# Antibody mutations against an LprI N-terminal domain-containing protein

The target was the lysozyme inhibitor LprI N-terminal domain-containing protein from Streptomyces.

Target sequence: MTEQEPVLAGMGTASWSAEDGVAYEVALEGINHVVGAYSGLIAQARKAGDSARVDELLAEQSAWSAKRGSLGPEDRAGVDALTAESAQALERLRSTP

Starting antibody Fv, numbered sequentially along each chain: VH: QVQLQESGAEVMKPGASVKISCKATGYTSTINIMEWVKQRPGHGLEWIGEINMNSGKIYYNEKFKGKATFTADTSSNTAYMQLSSLTSEDSAVYYCARETLINIYWGQGTTLTVSS VL: DIELTQSPATLSVTPGDSVSLSCRASQSISAALHWYQQKSHESPRLLIKYAVLSESGIPSRFSGSGSGTDFTLSINSVETEDFGMYFCQQRKSPPYTFGGGTKLEIK

A model of the two together, with the target as the first chain:
């Protein structure tokens, strides 16, 4: 395991490593992919006129979008948890007909 | 919010087959996976497999291939697990479980007793 | 299959004590570990998902830590309602195996 130098966060002394910052960006990307998958399902449900399904999908998408604000790069364990959670969710959403 | 209701307890003879049901009621998430778990006293919890209620895609734990068969009725939001060629090793509590955005919900368990 | 080893098998404690429960995986599972509580004659209850994420409604005295192969469930100041069985489950790859459990009991 290689020791990492702190990265400046624009607020003075950084509180996380460059590796932690990359992990954070990967987690955000994972969440964005899940949000994007919901956007596709929402478009399909709107075309079908299924307003109840649109409401459900929007609520789920909003809950996923909110996860982006829950943690920062200083909480590496939480970042890694979100990456794992979003990866599984995306896999399962892609198998939804 | 979500409730999973399993079918009632069963007492079966060796060699028979049984079909356990799990009906989901309440809000279900877009990710619609039903999982099945076996619990025997002294043997802990064993993951049997899962069925995607939307696509019908199934994954069986290799240990349970040939023993368990999953089906689903999407119109009633009900999943089924059939256990065949019953032996005393099949005596257990069987759970269904479903993950949502909020929680993982579990059925109440179905007790199966196989005795000669 | 990924094996999970929980230790100790039994913890005997007095309410107010703080405890740690261990779960070790036979290979790296990254953060893909869930913790469950199961009381006598009840279904399992999810406490912690993905090693560190607490479920809504779970008391703050429960926390999870670890990554890779070594995971810990911590209970700060055990309450009488906490006695029962605790299981870990890996979610990295199917079959999604469980640990053998730790029994938390009153001394």
């Amino acid at each position: 395991m290689t020791e990492q130098e702190p990265v400046l966060a624009g607020m003075g002394t950084a509180s996380w490593s460059a590796e932690d910052g990359v992990a954070y960006e990967v987690a955000l990307e994972g969440i964005n992919h899940v949000v994007g998958a919901y956007s596709g399902l929402i478009a399909q449900a709107r075309k079908a006129g299924d307003s109840a399904r649109v409401d459900e999908l929007l609520a789920e998408q909003s809950a996923w979008s909110a996860k982006r604000g829950s943690l920062g790069p200083e909480d590496r364990a939480g970042v890694d948890a979100l990456t794992a959670e979003s990866a599984q969710a995306l896999e399962r959403l892609r198998s939804t007909p | 919010q979500v409730q999973l209701q399993e079918s009632g307890a069963e007492v079966m003879k060796p060699g028979a087959s049984v079909k356990i049901s799990c009906k989901a009621t309440g809000y279900t998430s877009t990710i619609n996976i039903m999982e099945w778990v076996k619990q025997r006293p002294g043997h802990g919890l064993e993951w049997i497999g899962e069925i995607n209620m939307n696509s019908g895609k199934i994954y069986y734990n290799e240990k349970f291939k040939g023993k368990a068969t999953f089906t689903a009725d999407t119109s009633s939001n009900t999943a089924y697990m059939q256990l065949s060629s019953l032996t005393s090793e099949d005596s257990a509590v069987y759970y269904c479980a479903r993950e949502t955005l909020i929680n993982i919900y579990w059925g109440q368990g179905t007790t199966l007793t196989v005795s000669s | 299959d990924i094996e999970l080893t929980q230790s100790p098998a039994t913890l005997s404690v007095t309410p107010g004590d703080s405890v740690s429960l261990s779960c070790r995986a036979s290979q790296s599972i990254s953060a893909a570990l869930h913790w469950y509580q199961q009381k006598s004659h009840e279904s399992p209850r999810l406490l912690i998902k993905y090693a560190v994420l607490s479920e809504s409604g779970i008391p703050s005295r429960f926390s999870g830590s670890g990554s890779g192969t070594d995971f810990t469930l911590s209970i700060n100041s055990v309450e009488t309602e906490d006695f029962g069985m605790y299981f870990c489950q890996q979610r990295k790859s199917p079959p999604y195996t469980f640990g053998g459990g730790t029994k938390l009991e009153i001394k």

All structures and effects on binding described here were computed, not measured.

## Design 1: heavy Leu101Ile, light Leu53Gln

Heavy Leu101Ile and light Leu53Gln together made a better predicted binder than the starting antibody. In CDR-H3, Leu101 had rested against target Glu60 and Trp64, whereas isoleucine kept only the Glu60 contact. In CDR-L2, Gln53 preserved the leucine's packing on target Ala81 and added a hydrogen bond to target Glu85.

Glutamine can lay its methylene groups on a small nonpolar residue while its amide donates to a carboxylate. That plausibly explained the gain, although neither mutation was tested alone. Both were carried forward, and this design became the parent, the best so far and the base for further mutations.

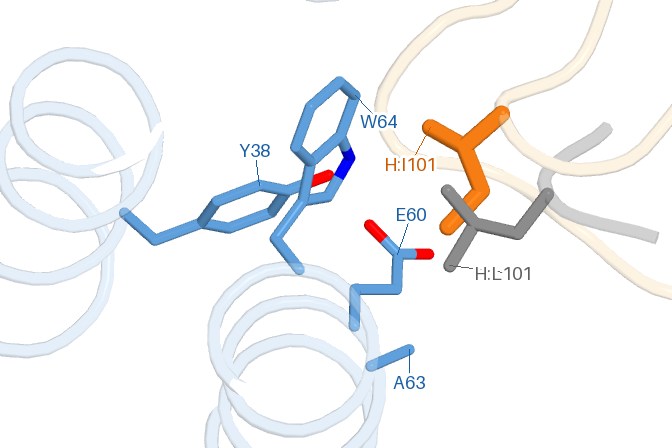
Heavy Leu101Ile is shown near target Tyr38, Glu60, Ala63 and Trp64, with the old side chain gray, the new one orange and target residues blue. Here and below, any dashes link polar atoms that lie close in one sampled model; the text counts only contacts that most of the models share.

## Design 2: heavy Ser55Ile, light Tyr50Glu

Combining heavy Ser55Ile with light Tyr50Glu gave a much poorer predicted binder, and the parent stayed. The variant could not be placed reliably on the target, so its contacts were unknown. In the parent, Ser55 of CDR-H2 had made no lasting contact, while Tyr50 of CDR-L2 had covered target Ala81, Ala84 and Glu85. Replacing that ring with a carboxylate next to a target glutamate was a likely source of trouble, though the isoleucine may have contributed.

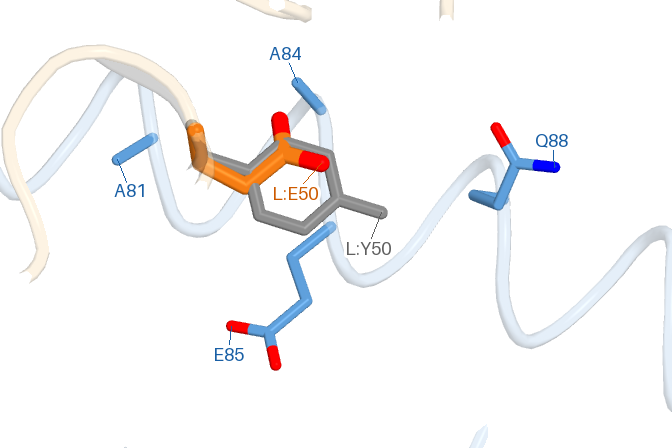
Light Tyr50Glu is laid onto the parent's pose beside target Ala81, Ala84, Glu85 and Gln88.

## Design 3: light Ala31Val/Tyr96Phe

Light Ala31Val/Tyr96Phe was a poorer predicted binder than the parent and was dropped. Valine at position 31 in CDR-L1 sat against target Asp80, just as alanine had. In CDR-L3, Tyr96 had grazed target Gln88 and Arg92, and phenylalanine grazed only Arg92. The missing hydroxyl or the extra bulk beside Asp80 could have mattered, but such small contact changes did not settle the cause.

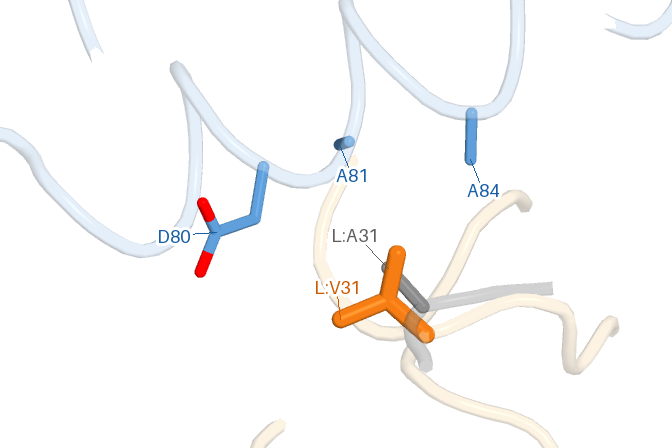
Light Ala31Val is shown with target Asp80, Ala81 and Ala84.

## Design 4: heavy Ile101Met

With heavy Ile101Met alone, the antibody was a better predicted binder. Methionine kept the isoleucine's contact with target Glu60 and restored packing against target Trp64. Isoleucine branches close to the backbone, whereas methionine is longer and more flexible, and its polarizable sulfur suits aromatic neighbors. Reaching the tryptophan was therefore the probable benefit. This design became the parent.

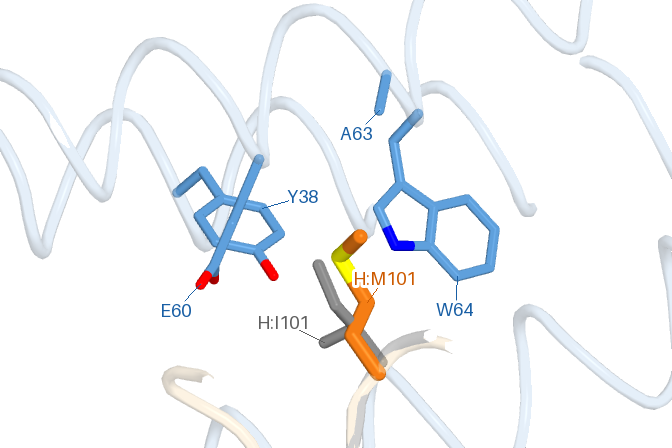
Heavy Ile101Met is shown with target Tyr38, Glu60, Ala63 and Trp64.

## Design 5: heavy Thr30Val, light Ala31His

A much poorer predicted binder came from heavy Thr30Val with light Ala31His, and neither was kept. Thr30 in CDR-H1 had packed against target Leu57 and Leu93 and hydrogen-bonded to target Glu60 through both backbone and side chain. Valine lay against target Leu41 and Leu57, without those bonds. Light His31 added target Ala81 to the existing Asp80 contact. Elsewhere, heavy Asn54 gained target Pro97, and heavy Ile31 lost target Ala89.

Valine has nearly the shape of threonine but no hydroxyl. Losing the polar attachment to Glu60 was thus a reasonable explanation, although the histidine's share was unknown.

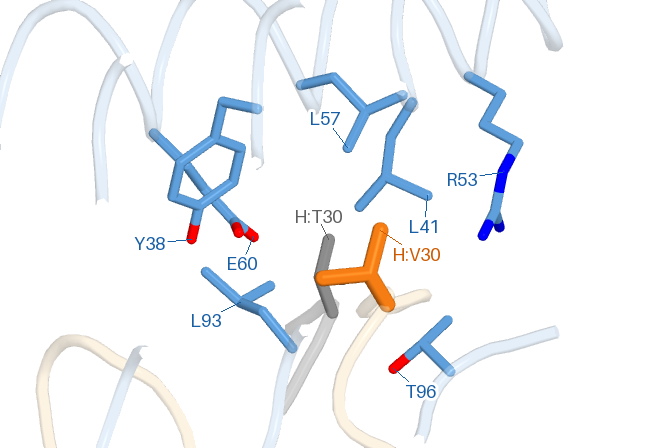
Heavy Thr30Val is shown among target residues including Leu41, Leu57, Glu60 and Leu93.

## Design 6: heavy Thr28Ser

Heavy Thr28Ser left the antibody about as good a predicted binder as before. Thr28 in CDR-H1 had only brushed target Glu56, and serine formed a hydrogen bond to it. At the edge of an interface, such a bond may simply replace one to water and bring little net gain. The parent kept its threonine.

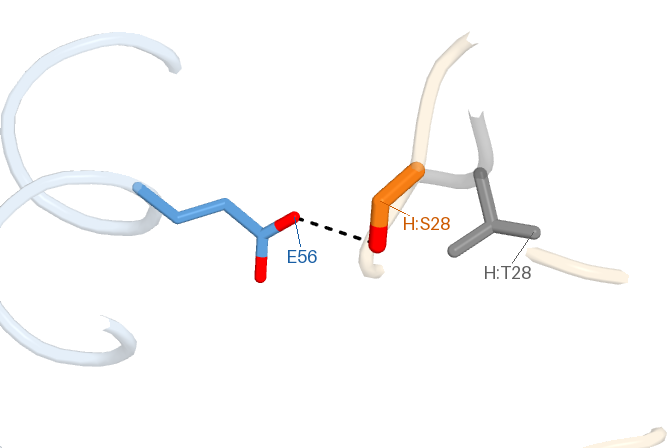
Heavy Thr28Ser is shown beside target Glu56.

## Design 7: heavy Thr28Lys/Ile31Tyr

The double mutation heavy Thr28Lys/Ile31Tyr produced a poorer predicted binder and was set aside. Where threonine had skimmed target Glu56, lysine skimmed Glu56 and Glu60, forming no salt bridge despite its opposite charge. Tyr31, also in CDR-H1, packed on target Ala89, Arg92 and Leu93, as isoleucine had. The larger ring may have fitted that patch less comfortably, but the contacts gave no clear explanation.

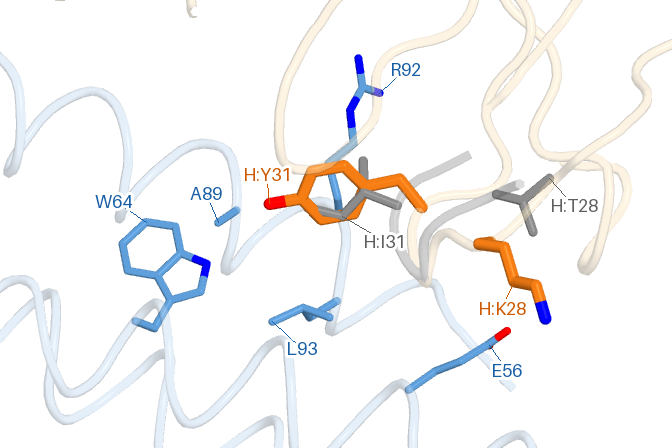
Heavy Thr28Lys/Ile31Tyr is shown with target Glu56, Trp64, Ala89, Arg92 and Leu93.

## Design 8: heavy Met101Lys, light Tyr96Leu

Heavy Met101Lys paired with light Tyr96Leu was a far poorer predicted binder, so the parent was retained. No dependable bound arrangement emerged. Met101 had packed against target Glu60 and Trp64, and Tyr96 had lightly touched target Gln88 and Arg92. Lysine might seem a good partner for Glu60, but shielding a charge from water is costly unless it is precisely paired. That cost, the loss of the light-chain ring, or both could have been responsible.

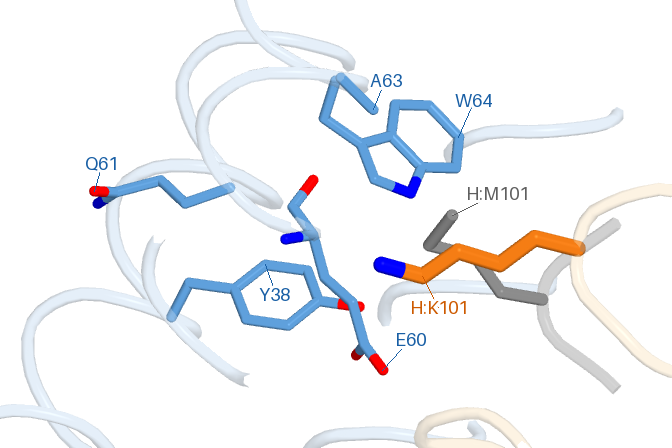
Heavy Met101Lys is laid onto the parent's pose near target Tyr38, Glu60, Gln61, Ala63 and Trp64.

## Design 9: light Tyr50Val

On its own, light Tyr50Val yielded a poorer predicted binder. In the parent, tyrosine had spanned target Ala81, Ala84 and Glu85 and hydrogen-bonded to target Gln88. Valine still met Ala81 and Glu85 but reached neither Ala84 nor Gln88. Alanines leave a shallow surface on a helix that a broad ring can cover, so nonpolar character alone was apparently insufficient. Tyrosine stayed.

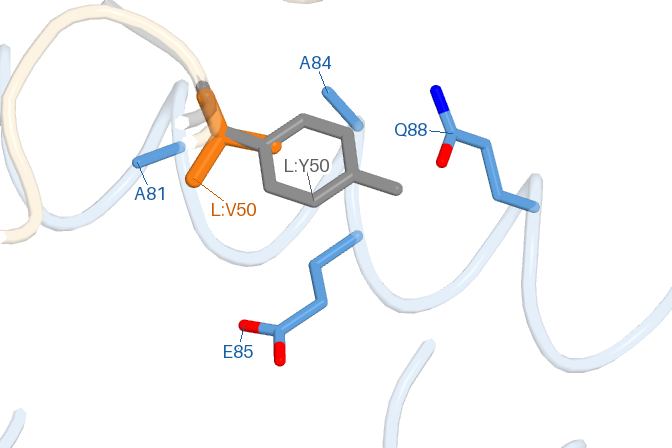
Light Tyr50Val is shown with target Ala81, Ala84, Glu85 and Gln88.

## Design 10: light Tyr50Asp

Light Tyr50Asp made the antibody a much poorer predicted binder and was discarded. Its position on the target was too uncertain to assign contacts. Aspartate removed the ring that had covered target Ala81, Ala84 and Glu85, along with the hydroxyl that had reached Gln88. It also brought negative charge toward Glu85. The larger loss than with valine suggested a penalty for charge on top of lost packing, consistent with the earlier design containing glutamate here.

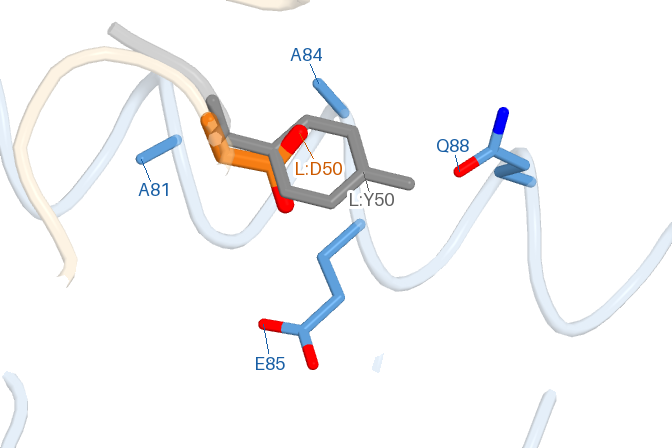
Light Tyr50Asp is shown with target Ala81, Ala84, Glu85 and Gln88.

## Design 11: heavy Glu35Gln/Ser55Gly

Heavy Glu35Gln/Ser55Gly was a better predicted binder, and both mutations passed into the new parent. Glu35 in CDR-H1 had been in marginal contact with target Arg92, and glutamine made no persistent contact. Gly55, like the serine before it, only brushed target Ser95 and Pro97.

These contacts did not explain the gain. Glutamine may have relieved a poorly paired charge, or glycine may have eased the turn in CDR-H2, but the two were not tested separately.

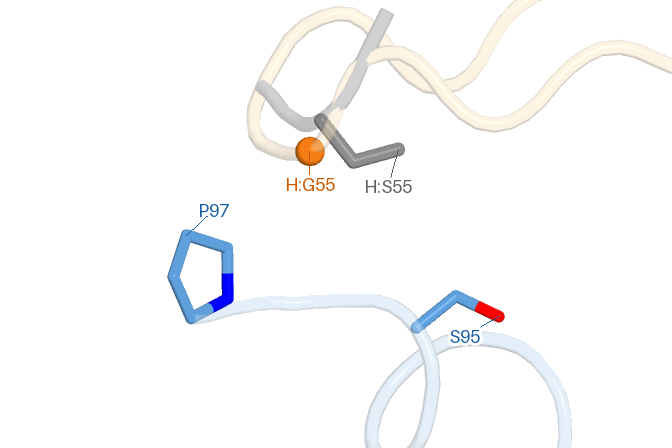
Heavy Ser55Gly is shown near target Ser95 and Pro97.

## Design 12: heavy Thr30Asp/Gly55Leu

Introducing heavy Thr30Asp/Gly55Leu resulted in a far poorer predicted binder, which was not kept. Asp30 formed a salt bridge with target Arg53, but it gave up threonine's packing on target Leu57 and its hydrogen bonds to target Glu60. It also placed a negative charge close to that glutamate. Leu55 packed on target Ser95, which glycine had only grazed.

Other contacts shifted as well. Heavy Ile31 lost target Ala89 and Leu93, heavy Met101 exchanged target Glu60 for Ala89, and heavy Asn54 gained target Pro97. Repulsion from Glu60 may have displaced the heavy chain, though the bulk of leucine could also have played a part.

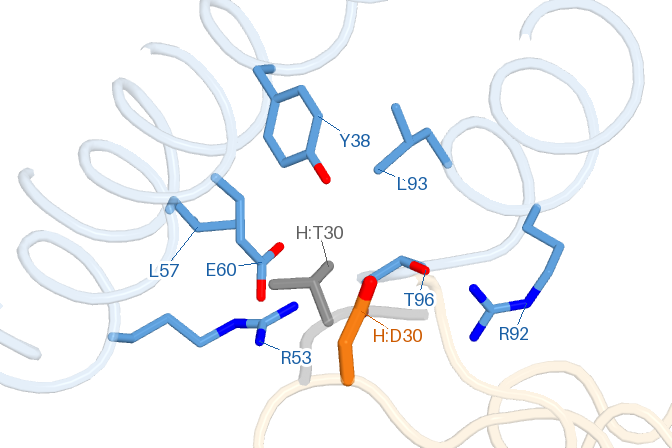
Heavy Thr30Asp is shown among target residues including Arg53, Leu57, Glu60 and Leu93.

## Design 13: light Tyr96Glu

The single mutation light Tyr96Glu gave a poorer predicted binder, leaving the parent unchanged. Tyrosine had lightly touched target Gln88 and Arg92, whereas glutamate only grazed Arg92 and formed no salt bridge. Hydrogen bonds appeared from heavy Asn52 to target Ser95 and from light Tyr50 to target Gln88, but light Lys49 lost its salt bridge with target Glu85. Since Tyr96 made so little direct contact, it may have served to support the surrounding loops.

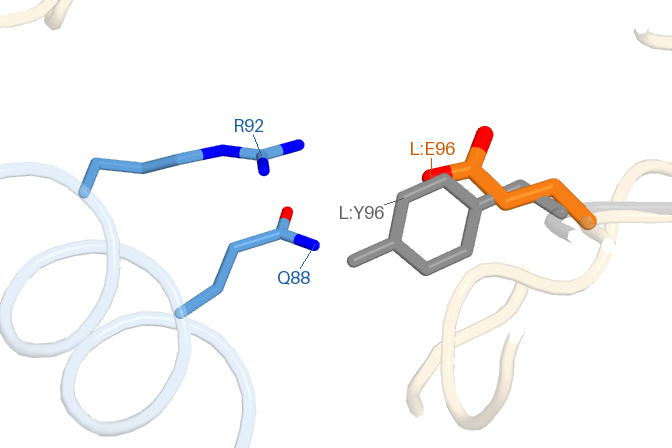
Light Tyr96Glu is shown with target Gln88 and Arg92.

## Design 14: heavy Glu99Trp

Heavy Glu99Trp was a much poorer predicted binder and was rejected. Glu99 in CDR-H3 had formed a salt bridge with target Arg92, while tryptophan found no stable contact. Heavy Met101 moved from target Glu60 toward Tyr38, and the salt bridge between light Lys49 and target Glu85 disappeared. Although tryptophan can stack against arginine, this site appeared to need the carboxylate, and the large ring probably disturbed its neighbors too.

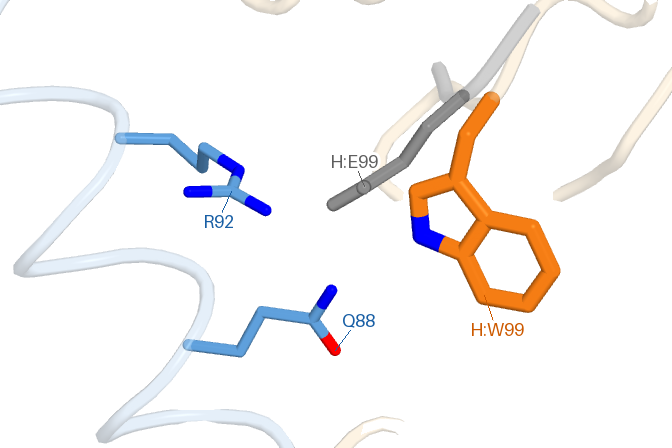
Heavy Glu99Trp is shown with target Gln88 and Arg92.

## Design 15: heavy Thr30Arg, light Ala31Val

Together, heavy Thr30Arg and light Ala31Val made a poorer predicted binder, and the parent stood. Arginine lay against target Leu41, Leu93 and Thr96, giving up threonine's contact with Leu57 and its hydrogen bonds to Glu60. Heavy Asn52 gained a hydrogen bond to target Thr96, and light Val31 met target Asp80 as alanine had.

Like valine and aspartate at heavy position 30, arginine failed to preserve the bonds to Glu60, which suggested a shared cause. However, light Ala31Val had also appeared in an earlier poorer design and could not be excluded.

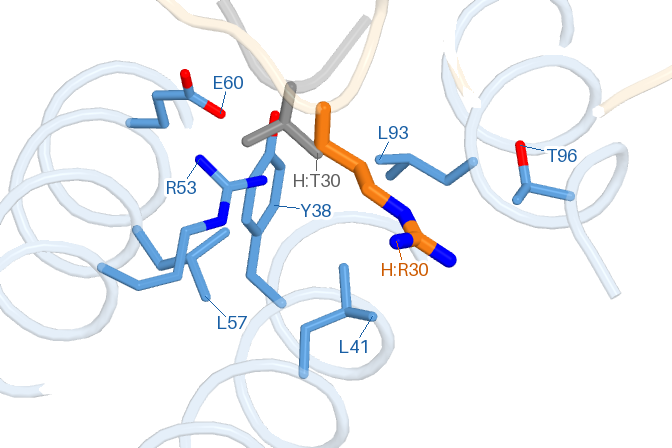
Heavy Thr30Arg is shown among target residues including Leu41, Leu57, Glu60, Leu93 and Thr96.

## Design 16: heavy Tyr27Pro, light Tyr50Ile

Heavy Tyr27Pro with light Tyr50Ile proved a far poorer predicted binder and was not carried forward. Tyr27 in CDR-H1 had brushed target Glu56 and Glu60, and proline kept no regular contact. Light Ile50, like valine before it, met target Ala81 and Glu85 but lost Ala84. Light Gln53 also stopped packing on Ala81. Reduced coverage of this helix probably hurt, and proline's constrained backbone may have added to the loss by reshaping CDR-H1.

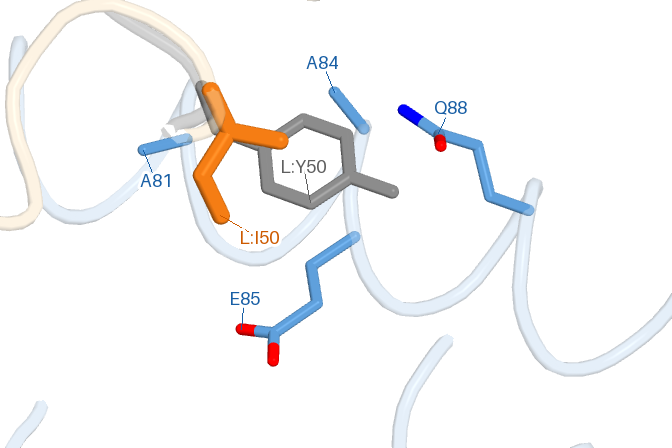
Light Tyr50Ile is shown with target Ala81, Ala84, Glu85 and Gln88.

## The final design

Design 11 was the best overall, carrying heavy Glu35Gln/Ser55Gly/Leu101Met and light Leu53Gln. It was a much better predicted binder than the starting antibody, and its interface was modelled with confidence.

Final sequence: VH: QVQLQESGAEVMKPGASVKISCKATGYTSTINIMQWVKQRPGHGLEWIGEINMNGGKIYYNEKFKGKATFTADTSSNTAYMQLSSLTSEDSAVYYCARETMINIYWGQGTTLTVSS VL: DIELTQSPATLSVTPGDSVSLSCRASQSISAALHWYQQKSHESPRLLIKYAVQSESGIPSRFSGSGSGTDFTLSINSVETEDFGMYFCQQRKSPPYTFGGGTKLEIK

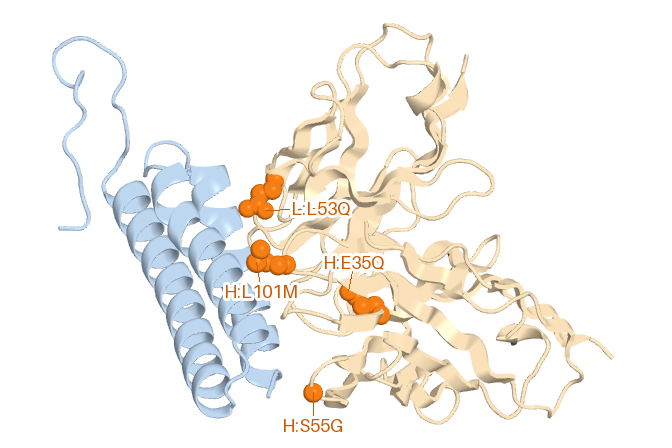
The whole final complex is shown with the target pale blue, the antibody pale orange and the side chains that differ from the start as orange spheres.

## What the predictions favored against this target

The antibody bound a mostly helical surface in the models. Around target Leu57, Glu60 and Trp64, the predictions favored a small hydroxyl-bearing residue at heavy 30 to bond with Glu60, and a flexible nonpolar methionine at heavy 101 to reach Trp64. The evidence for Thr30 came entirely from paired mutations.

Target Arg92 was held by salt bridges from heavy Glu50 and Glu99, with heavy Ile31 and Ile33 packing against it. Ile31 also covered target Ala89 and Leu93. Nearby, heavy Lys57 and Tyr59 gave target Glu91 a salt bridge and a hydrogen bond. Light Arg91 bonded to target Gln88 but remained close to the like charge of Arg92.

Along target Ala77 to Glu85, the predictions favored the broad ring of light Tyr50, accompanied by the amide of Gln53 and the positive charge of framework Lys49, both directed at Glu85. The small nonpolar side chains of light Ala31 and Val52 met target Asp80 and Ala77. Away from the main contacts, light Tyr96 was preferred over glutamate, and heavy Gln35 and Gly55 were favored as a pair.

The clearest changes to avoid were an acidic or smaller aliphatic residue at light 50 and a bulky aromatic in place of heavy Glu99. More tentatively, the predictions disfavored charge at heavy 30 or 101 and larger side chains at light 31 or heavy 55. New contacts did not compensate in designs that gave up the hydrogen bonds to target Glu60 or a salt bridge to target Arg92.